The target was a DUF1857 domain-containing protein from Paraburkholderia.

Target sequence: MISVSQELKVNPDQSGLAPLSRSDLWKGLKMKAENALPFVQGMSKCDVVERTENGLIRDIEFQGKPARERITFYPEKKVVFLRLSGDADGIIVNEILGTDDDLRVRFSFAFQLTEAESGSREEEELRKAVETAYVAAVDATLNGIRSAKANGSL

Starting minibinder sequence: SNFDEEIERIARDFGPDAGRFVRQVVDGLQEAFADDEDGEELDALVRRFMPMAIWLYIQLVFFVNPNQ

All structures and binding effects described here were computed by a model, and none should be taken as an experimental result.

## Round 1: Trp55Phe

Trp55, on the binder's third helix, rested against target Met1. Swapping it for phenylalanine was predicted to make binding stronger, and the variant became the current lead.

Phe55 touched both Met1 and Ser3 of the target, so the smaller ring may have fitted the start of that chain more easily. Binder Met52 also reached target Ile91, although binder Leu56 lost target Ser108 and binder Gln59 lost its hydrogen bond to Ser3.

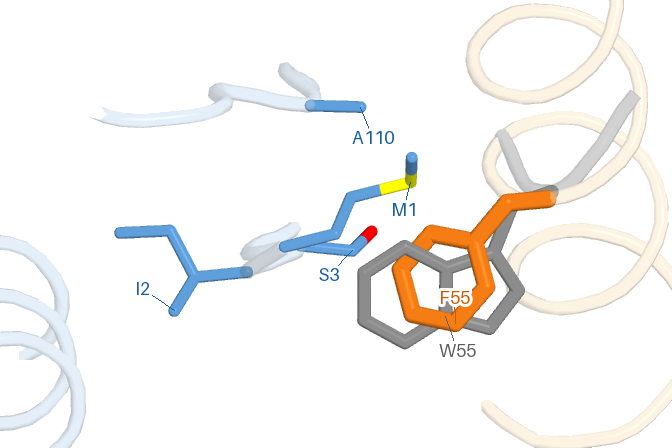
Trp55Phe beside target Met1, Ile2, Ser3 and Ala110, with the old side chain gray, the new one orange and target residues blue. These views use one predicted model apiece and draw its polar contacts as dashes; the text follows the consensus of the predictions, so the two can differ.

## Round 2: Gln24Glu/Gln59Asp/Leu60Val/Val61Gly

Gln24, on the binder's second helix, lay against target Tyr74 and hydrogen-bonded to Lys78. On the third helix, Gln59 grazed target Ser3, Leu60 met target Arg106 and Ser108, and Val61 had no lasting partner. With all four swaps, predicted binding went up, giving a new lead.

Glu24 formed a salt bridge with Lys78, and Asp59 hydrogen-bonded to Ser3. Val60 kept the same partners, while Gly61 had none. The carboxylates plausibly suited the target's amine and hydroxyl, but no swap was tested alone.

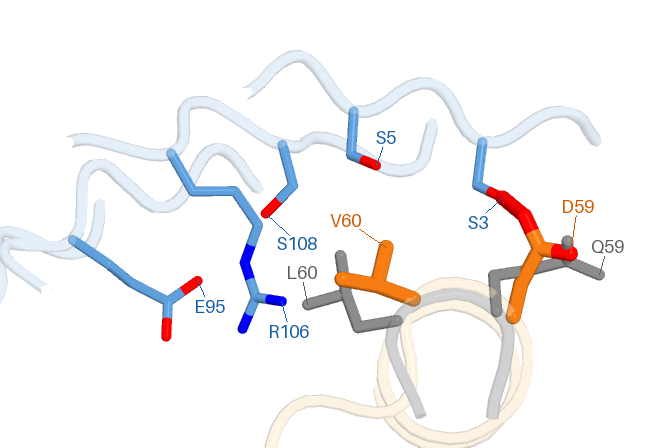
Leu60Val and Gln59Asp near target Ser3, Ser5, Glu95, Arg106 and Ser108.

## Round 3: Phe21Gln/Leu29Ala/Arg48Met/Phe49Trp

On the second helix, Phe21 touched target Val93 and Leu29 touched target Leu82. On the third, Arg48 paired with target Asp89, and Phe49 covered target Leu82, Asp89 and Ile91. These swaps yielded a far looser binder in the model and were discarded.

No reliable complex emerged. Losing two hydrophobic side chains and a charge pair while enlarging a central ring offered several possible causes.

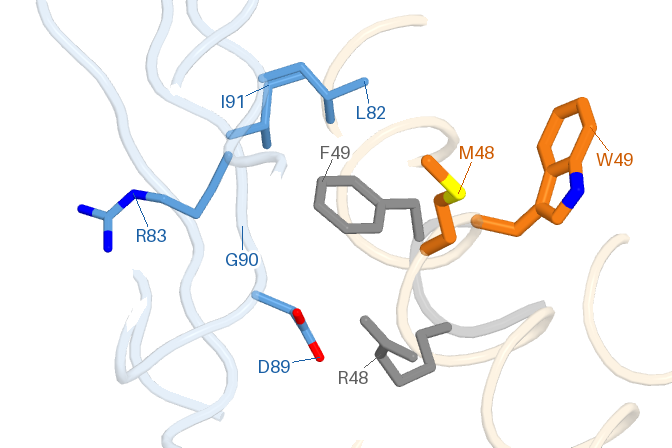
Phe49Trp and Arg48Met near target Leu82, Asp89, Gly90 and Ile91.

## Round 4: Phe33Tyr/Met52Leu/Phe55Met

Phe33, on the second helix, touched target Leu84. Met52, on the third, spanned target Met1, Asp89, Gly90, Ile91 and Ala110, while Phe55 lay along the target's first three residues. The swaps made predicted binding stronger and were carried forward as the current lead.

Tyr33 and Met55 kept their predecessors' partners, and Leu52 traded target Gly90 for Phe111. Binder Arg48 now nestled against Asp89, and binder Pro51 reached Met1. A snugger fit of the third helix seemed likely, though the credit could not be divided.

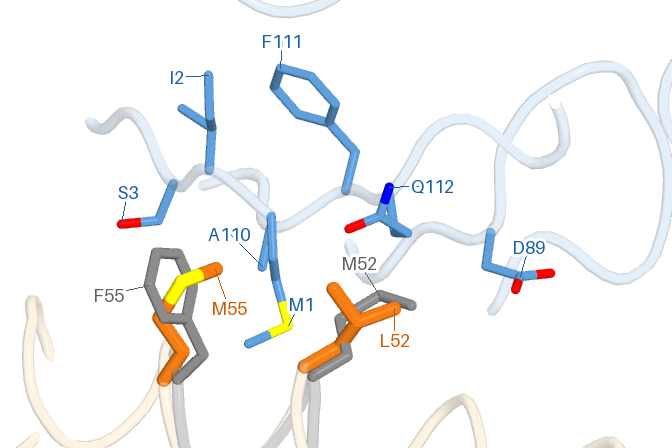
Met52Leu and Phe55Met near target Met1, Ile2, Ser3, Asp89, Ala110 and Phe111.

## Round 5: Val25Asn/Leu29Phe/Met55Ile

Val25, on the second helix, sat against target Leu82 and Ile91. Leu29 shared Leu82, and Met55 ran along target Met1, Ile2 and Ser3. When the swaps were applied, computed binding fell sharply, so the lead stood.

The binder shifted. Asn25 formed hydrogen bonds with target Tyr74 and Lys78, Phe29 found no stable partner, and Ile55 kept only Met1. Binder Ala32 and Tyr33 also left target Leu84. The new polar contacts apparently could not replace the hydrophobic packing.

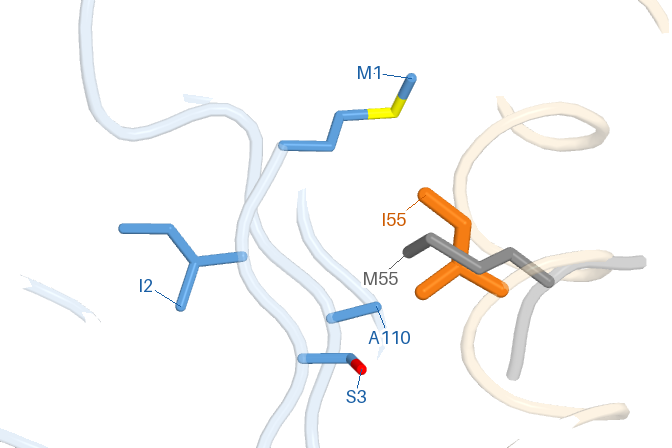
Met55Ile beside target Met1, Ile2, Ser3 and Ala110.

## Round 6: Glu31Arg/Ala32Val/Leu52Met

On the second helix, Glu31 formed a salt bridge with target Arg70, and Ala32 touched Arg70 and target Leu84. Leu52 contacted target Met1, Asp89, Ile91, Ala110 and Phe111. The combination yielded a much looser predicted binder and was dropped.

Arg31 only brushed target Thr52 and Arg70, and Val32 lost Leu84, though Met52 added target Gly90 and Gln112. Since earlier leads had carried Met52, placing one positive charge beside another at Arg70 was a likelier cause.

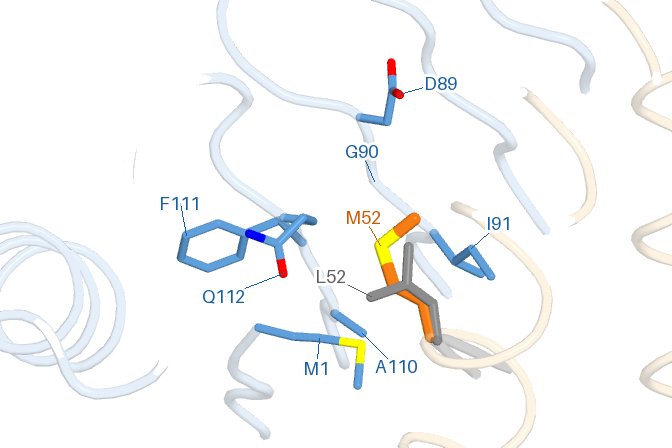
Leu52Met among target Met1, Asp89, Gly90, Ile91, Ala110, Phe111 and Gln112.

## Round 7: Gln30Glu

Gln30, on the second helix, had no consistent contact with the target. The swap made essentially no difference to predicted binding and was not kept.

Glu30 was equally unengaged, so its charge probably had little to act on.

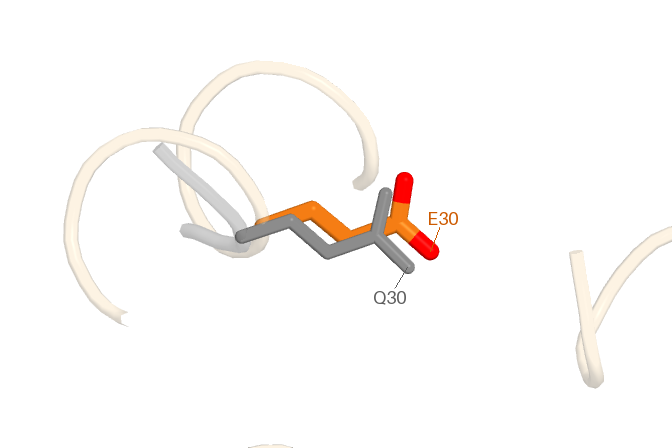
Gln30Glu, with no target residue close enough to be drawn.

## Round 8: Val25Thr

Val25 sat against target Leu82 and Ile91. With threonine in its place, modelled binding went down steeply, and the lead was retained.

Thr25 scarcely reached either residue, and a new backbone hydrogen bond between binder Val60 and target Arg106 did not compensate. Threonine has nearly valine's shape, with a hydroxyl replacing one methyl. Polarity was therefore the likely problem, consistent with the Asn25 variant.

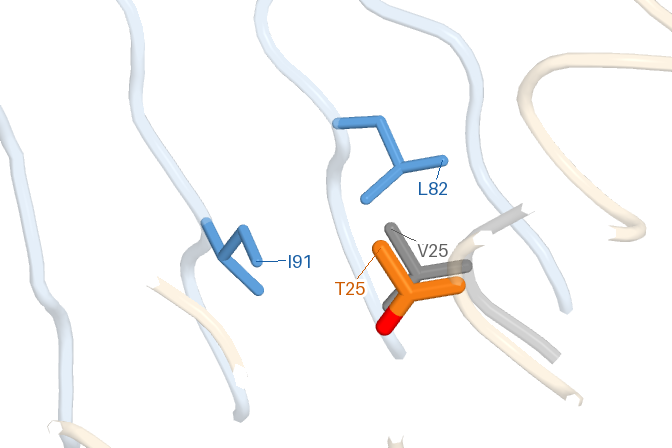
Val25Thr beside target Leu82 and Ile91.

## Round 9: Phe49Glu

Phe49 covered target Leu82, Asp89 and Ile91. Glutamate here yielded a binder predicted to be far looser, and it was set aside.

The model could not place the variant with confidence. The swap removed a broad nonpolar surface and would have put a negative charge near Asp89, both plausibly costly.

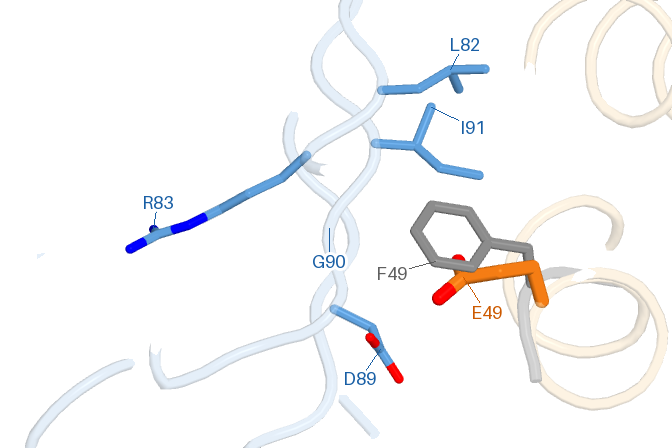
Phe49Glu laid onto the earlier design's pose, near target Leu82, Asp89, Gly90 and Ile91.

## Round 10: Phe21Ile

Phe21 had one steady partner, target Val93. Isoleucine made computed binding much weaker and was not adopted.

Ile21 held no lasting contact. Although hydrophobic, it probably lacked the ring's reach, suggesting that even a residue with one partner could be an anchor.

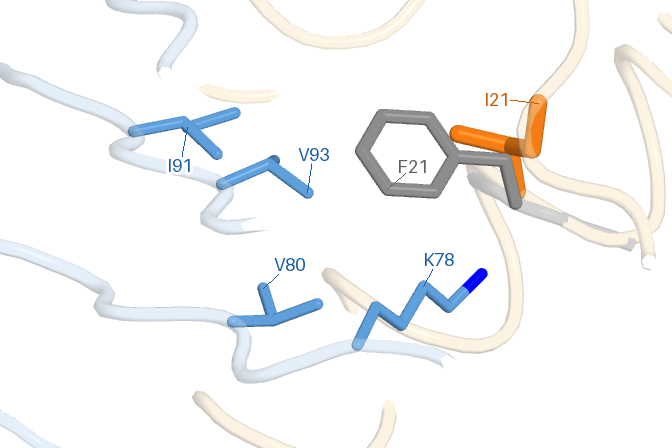
Phe21Ile near target Lys78, Val80, Ile91 and Val93.

## Round 11: Ala32Trp/Leu45Ile/Leu56Tyr

Ala32 touched target Arg70 and Leu84. On the third helix, Leu45 skimmed target Leu84 and Asp89, while Leu56 rested on target Ile91 and Ala110. With these swaps applied, predicted binding stayed roughly flat, and the lead was unchanged.

Trp32 spread further, onto target Ile57, Arg68, Glu69 and Leu82, and Ile45 settled on Leu84. Tyr56 left Ile91, reached target Val93 and Ser108, and hydrogen-bonded to target Glu95. Binder Tyr33 lost Leu84, and binder Arg48 lost its packing against Asp89. Gains and losses may have cancelled.

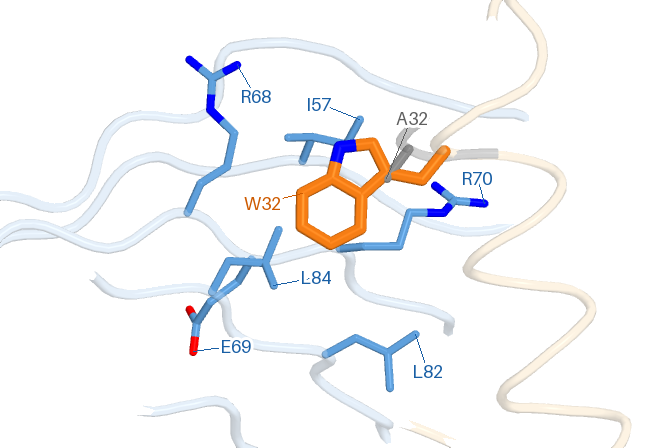
Ala32Trp among target Ile57, Arg68, Glu69, Arg70, Leu82 and Leu84.

## Round 12: Glu31Met/Phe49Leu/Leu56Lys

Glu31 paired with target Arg70, Phe49 covered target Leu82, Asp89 and Ile91, and Leu56 met Ile91 and target Ala110. The three swaps yielded a far looser binder in the prediction and went no further.

No dependable pose was found. Losing the ring at 49 and bringing a charge into nonpolar surroundings at 56 were both reasonable suspects.

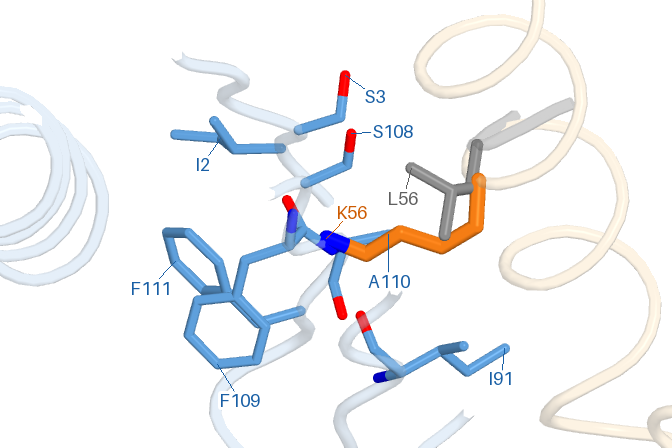
Leu56Lys laid onto the earlier design's pose, near target Ile91, Ser108, Phe109 and Ala110.

## Round 13: Phe49Tyr

Phe49 lay over target Leu82, Asp89 and Ile91. Adding a hydroxyl to its ring left predicted binding about the same, so the lead kept phenylalanine.

Tyr49 retained Asp89 and Ile91 and hydrogen-bonded to the target backbone at Arg83 and Gly90. It lost Leu82, and binder Arg48 stopped packing against Asp89. The ring seemed to preserve the essential fit, with the hydrogen bonds perhaps just offsetting those losses.

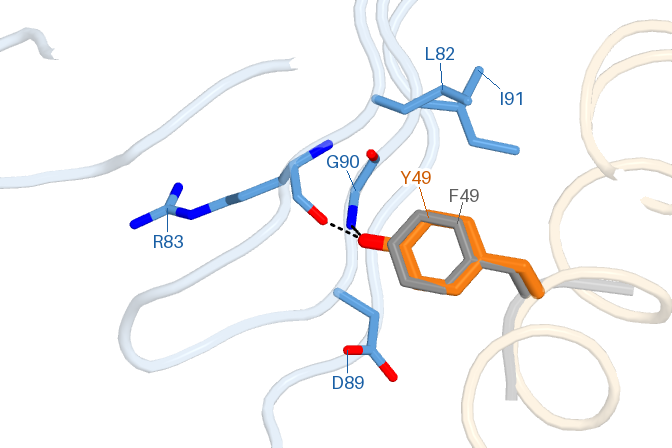
Phe49Tyr near target Leu82, Arg83, Asp89, Gly90 and Ile91.

## Round 14: Arg48His/Phe49Asn/Leu52Met

All three binder residues touched target Asp89, Arg48 through a salt bridge. Phe49 and Leu52 also shared target Ile91. When they were swapped, computed binding dropped heavily, and the variant was discarded.

His48 kept a hydrogen bond to Asp89, but Asn49 hardly met target Gly90 and Ile91, and Met52 lost Ile91. Exposing that hydrophobic patch probably mattered, although the lost charge pair may have contributed.

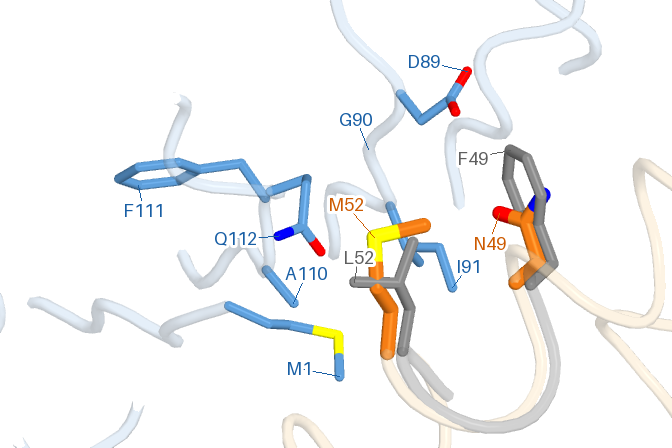
Leu52Met and Phe49Asn near target Met1, Asp89, Gly90, Ile91 and Ala110.

## Round 15: Leu56Phe

Leu56 rested on target Ile91 and Ala110. Phenylalanine yielded a looser predicted binder, so leucine stayed.

Phe56 added target Val93, Ser108 and Phe109, but binder Ala32, Arg48 and Pro51 lost their packing against target Leu84, Asp89 and Met1, respectively. The ring may have improved its own coverage while unseating other residues. Tyr56 had come with a hydrogen bond and two other swaps, which might have masked a similar cost.

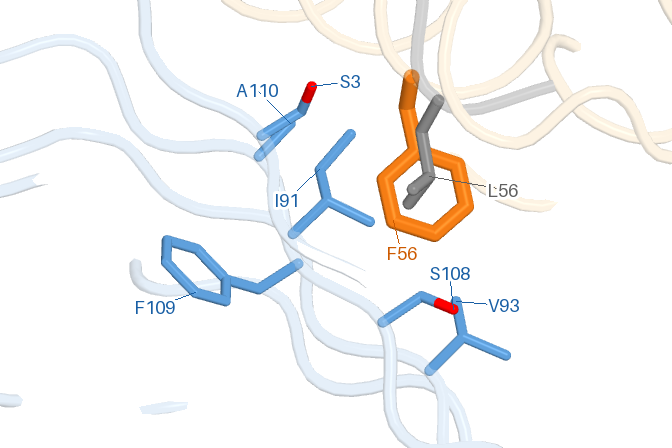
Leu56Phe among target Ile91, Val93, Ser108, Phe109 and Ala110.

## Round 16: Phe21Leu/Asp59Gln/Val64Phe

Phe21 touched target Val93, and Asp59 hydrogen-bonded to target Ser3. Val64, late in the third helix, grazed target Glu95 and Arg106. The swaps made modelled binding far weaker and were not retained.

Neither Leu21 nor Phe64 held a steady contact, and Gln59 touched Ser3 without the hydrogen bond. Given the isoleucine result, losing the ring at 21 could have explained much of the drop.

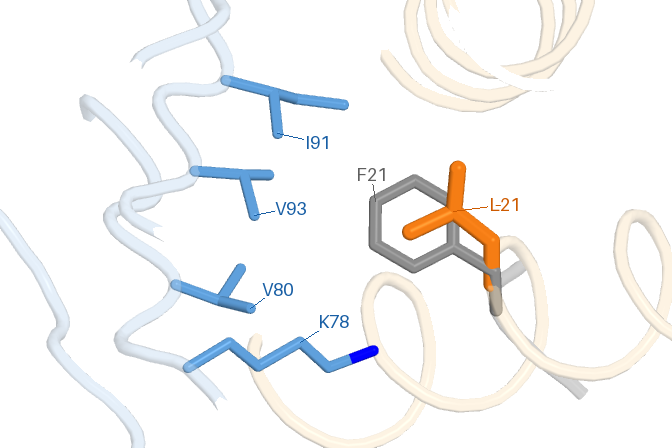
Phe21Leu near target Lys78, Val80, Ile91 and Val93.

## Round 17: Glu31Phe/Tyr33Leu/Met55Leu

Glu31 paired with target Arg70, Tyr33 touched target Leu84, and Met55 followed target Met1, Ile2 and Ser3. With these swaps, predicted binding stayed about level, leaving the current lead in place.

Phe31 lay across target Glu50, Thr52, Ile57 and Arg70, perhaps replacing the salt bridge with packing. Leu33 only brushed Leu84, while Leu55 kept all of methionine's partners.

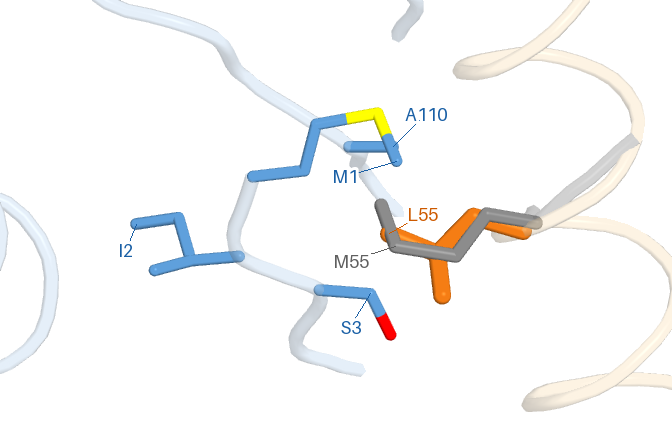
Met55Leu beside target Met1, Ile2, Ser3 and Ala110.

## Round 18: Leu29Trp/Arg48Asn/Asp59Tyr

Leu29 touched target Leu82, Arg48 paired with target Asp89, and Asp59 hydrogen-bonded to target Ser3. The swaps yielded a binder expected to be much looser, and it was dropped.

The binder took a different pose. Trp29 met target Glu125 and Ala129, Asn48 met target Leu126, and Tyr59 hydrogen-bonded to target Glu69, Arg83 and Asn94. These contacts probably reflected a disrupted original fit rather than a useful alternative.

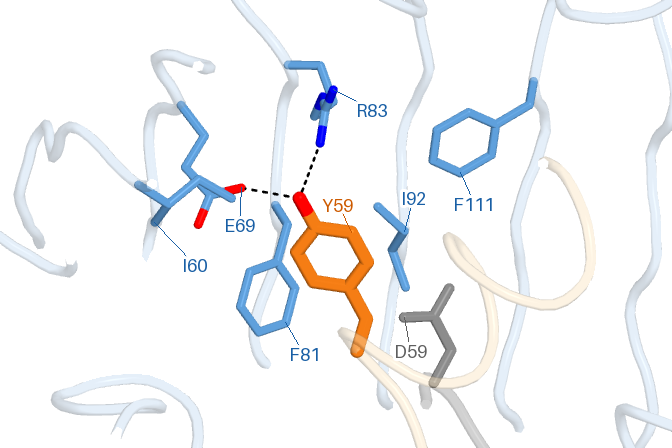
Asp59Tyr with the two binders superimposed, near target Glu69, Phe81, Arg83 and Ile92.

## Round 19: Pro51Phe/Met55Phe/Val64Ala

Pro51 and Met55 both touched target Met1, with Met55 extending to Ile2 and Ser3. Val64 skimmed target Glu95 and Arg106. The swaps made predicted binding much weaker, so the lead held.

No trustworthy pose remained to explain the loss. Earlier leads had carried Phe55, so crowding from a second ring at 51, or the removal of proline's backbone constraint, seemed more likely.

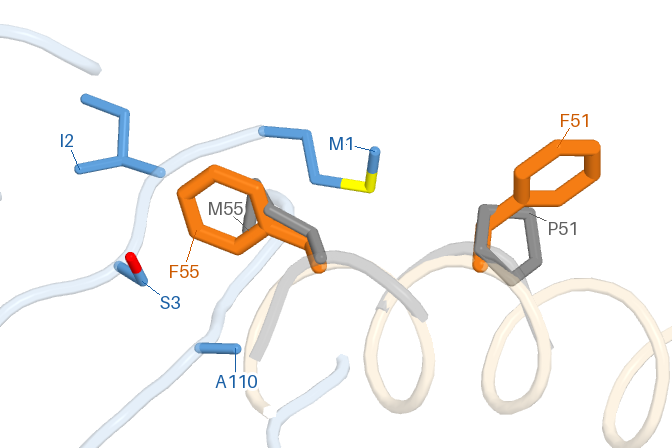
Pro51Phe and Met55Phe laid onto the earlier design's pose, near target Met1, Ile2, Ser3 and Ala110.

## The final design

The best design was the lead from round 4, which differed from the start by Gln24Glu/Phe33Tyr/Met52Leu/Trp55Met/Gln59Asp/Leu60Val/Val61Gly. It was predicted to bind far better than the starting binder, with a confidently modelled interface.

Final sequence: SNFDEEIERIARDFGPDAGRFVREVVDGLQEAYADDEDGEELDALVRRFMPLAIMLYIDVGFFVNPNQ

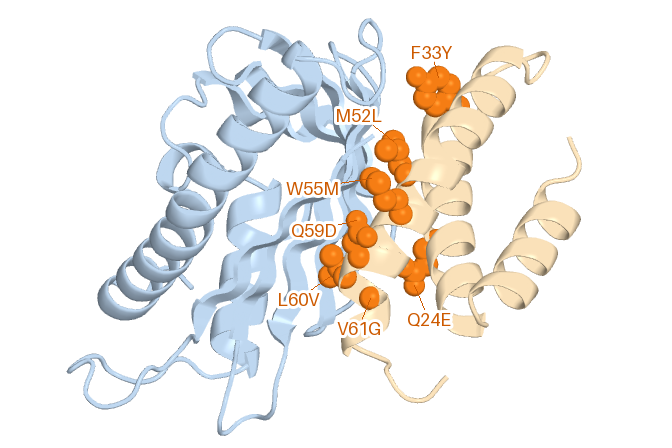
The final complex, with the target pale blue, the binder pale orange and side chains that differ from the start shown as orange spheres.

## What the target wanted

The predictions favored hydrophobic cover from two binder helices over target Leu82, Ile91, Val93 and Ala110. Single swaps gave the clearest evidence, supporting phenylalanine at binder position 21, nonpolar valine at 25, phenylalanine or tyrosine at 49, and leucine over phenylalanine at 56. Combined swaps pointed less firmly to leucine at 29 and 52, and to methionine or leucine at 55 beside target Met1.

Around that core, the favored design paired binder Glu24 with target Lys78, Glu31 with Arg70, Arg48 with Asp89, and Asp59 with Ser3. None of these pairs was tested alone, and one variant tolerated phenylalanine at 31.

The predictions argued against polar replacements at 25, losing the ring at 21 or 49, and probably a positive charge at 31 or 56. They also gave no reason to add bulk simply to touch more of the target, since larger side chains often gained contacts while others were lost elsewhere.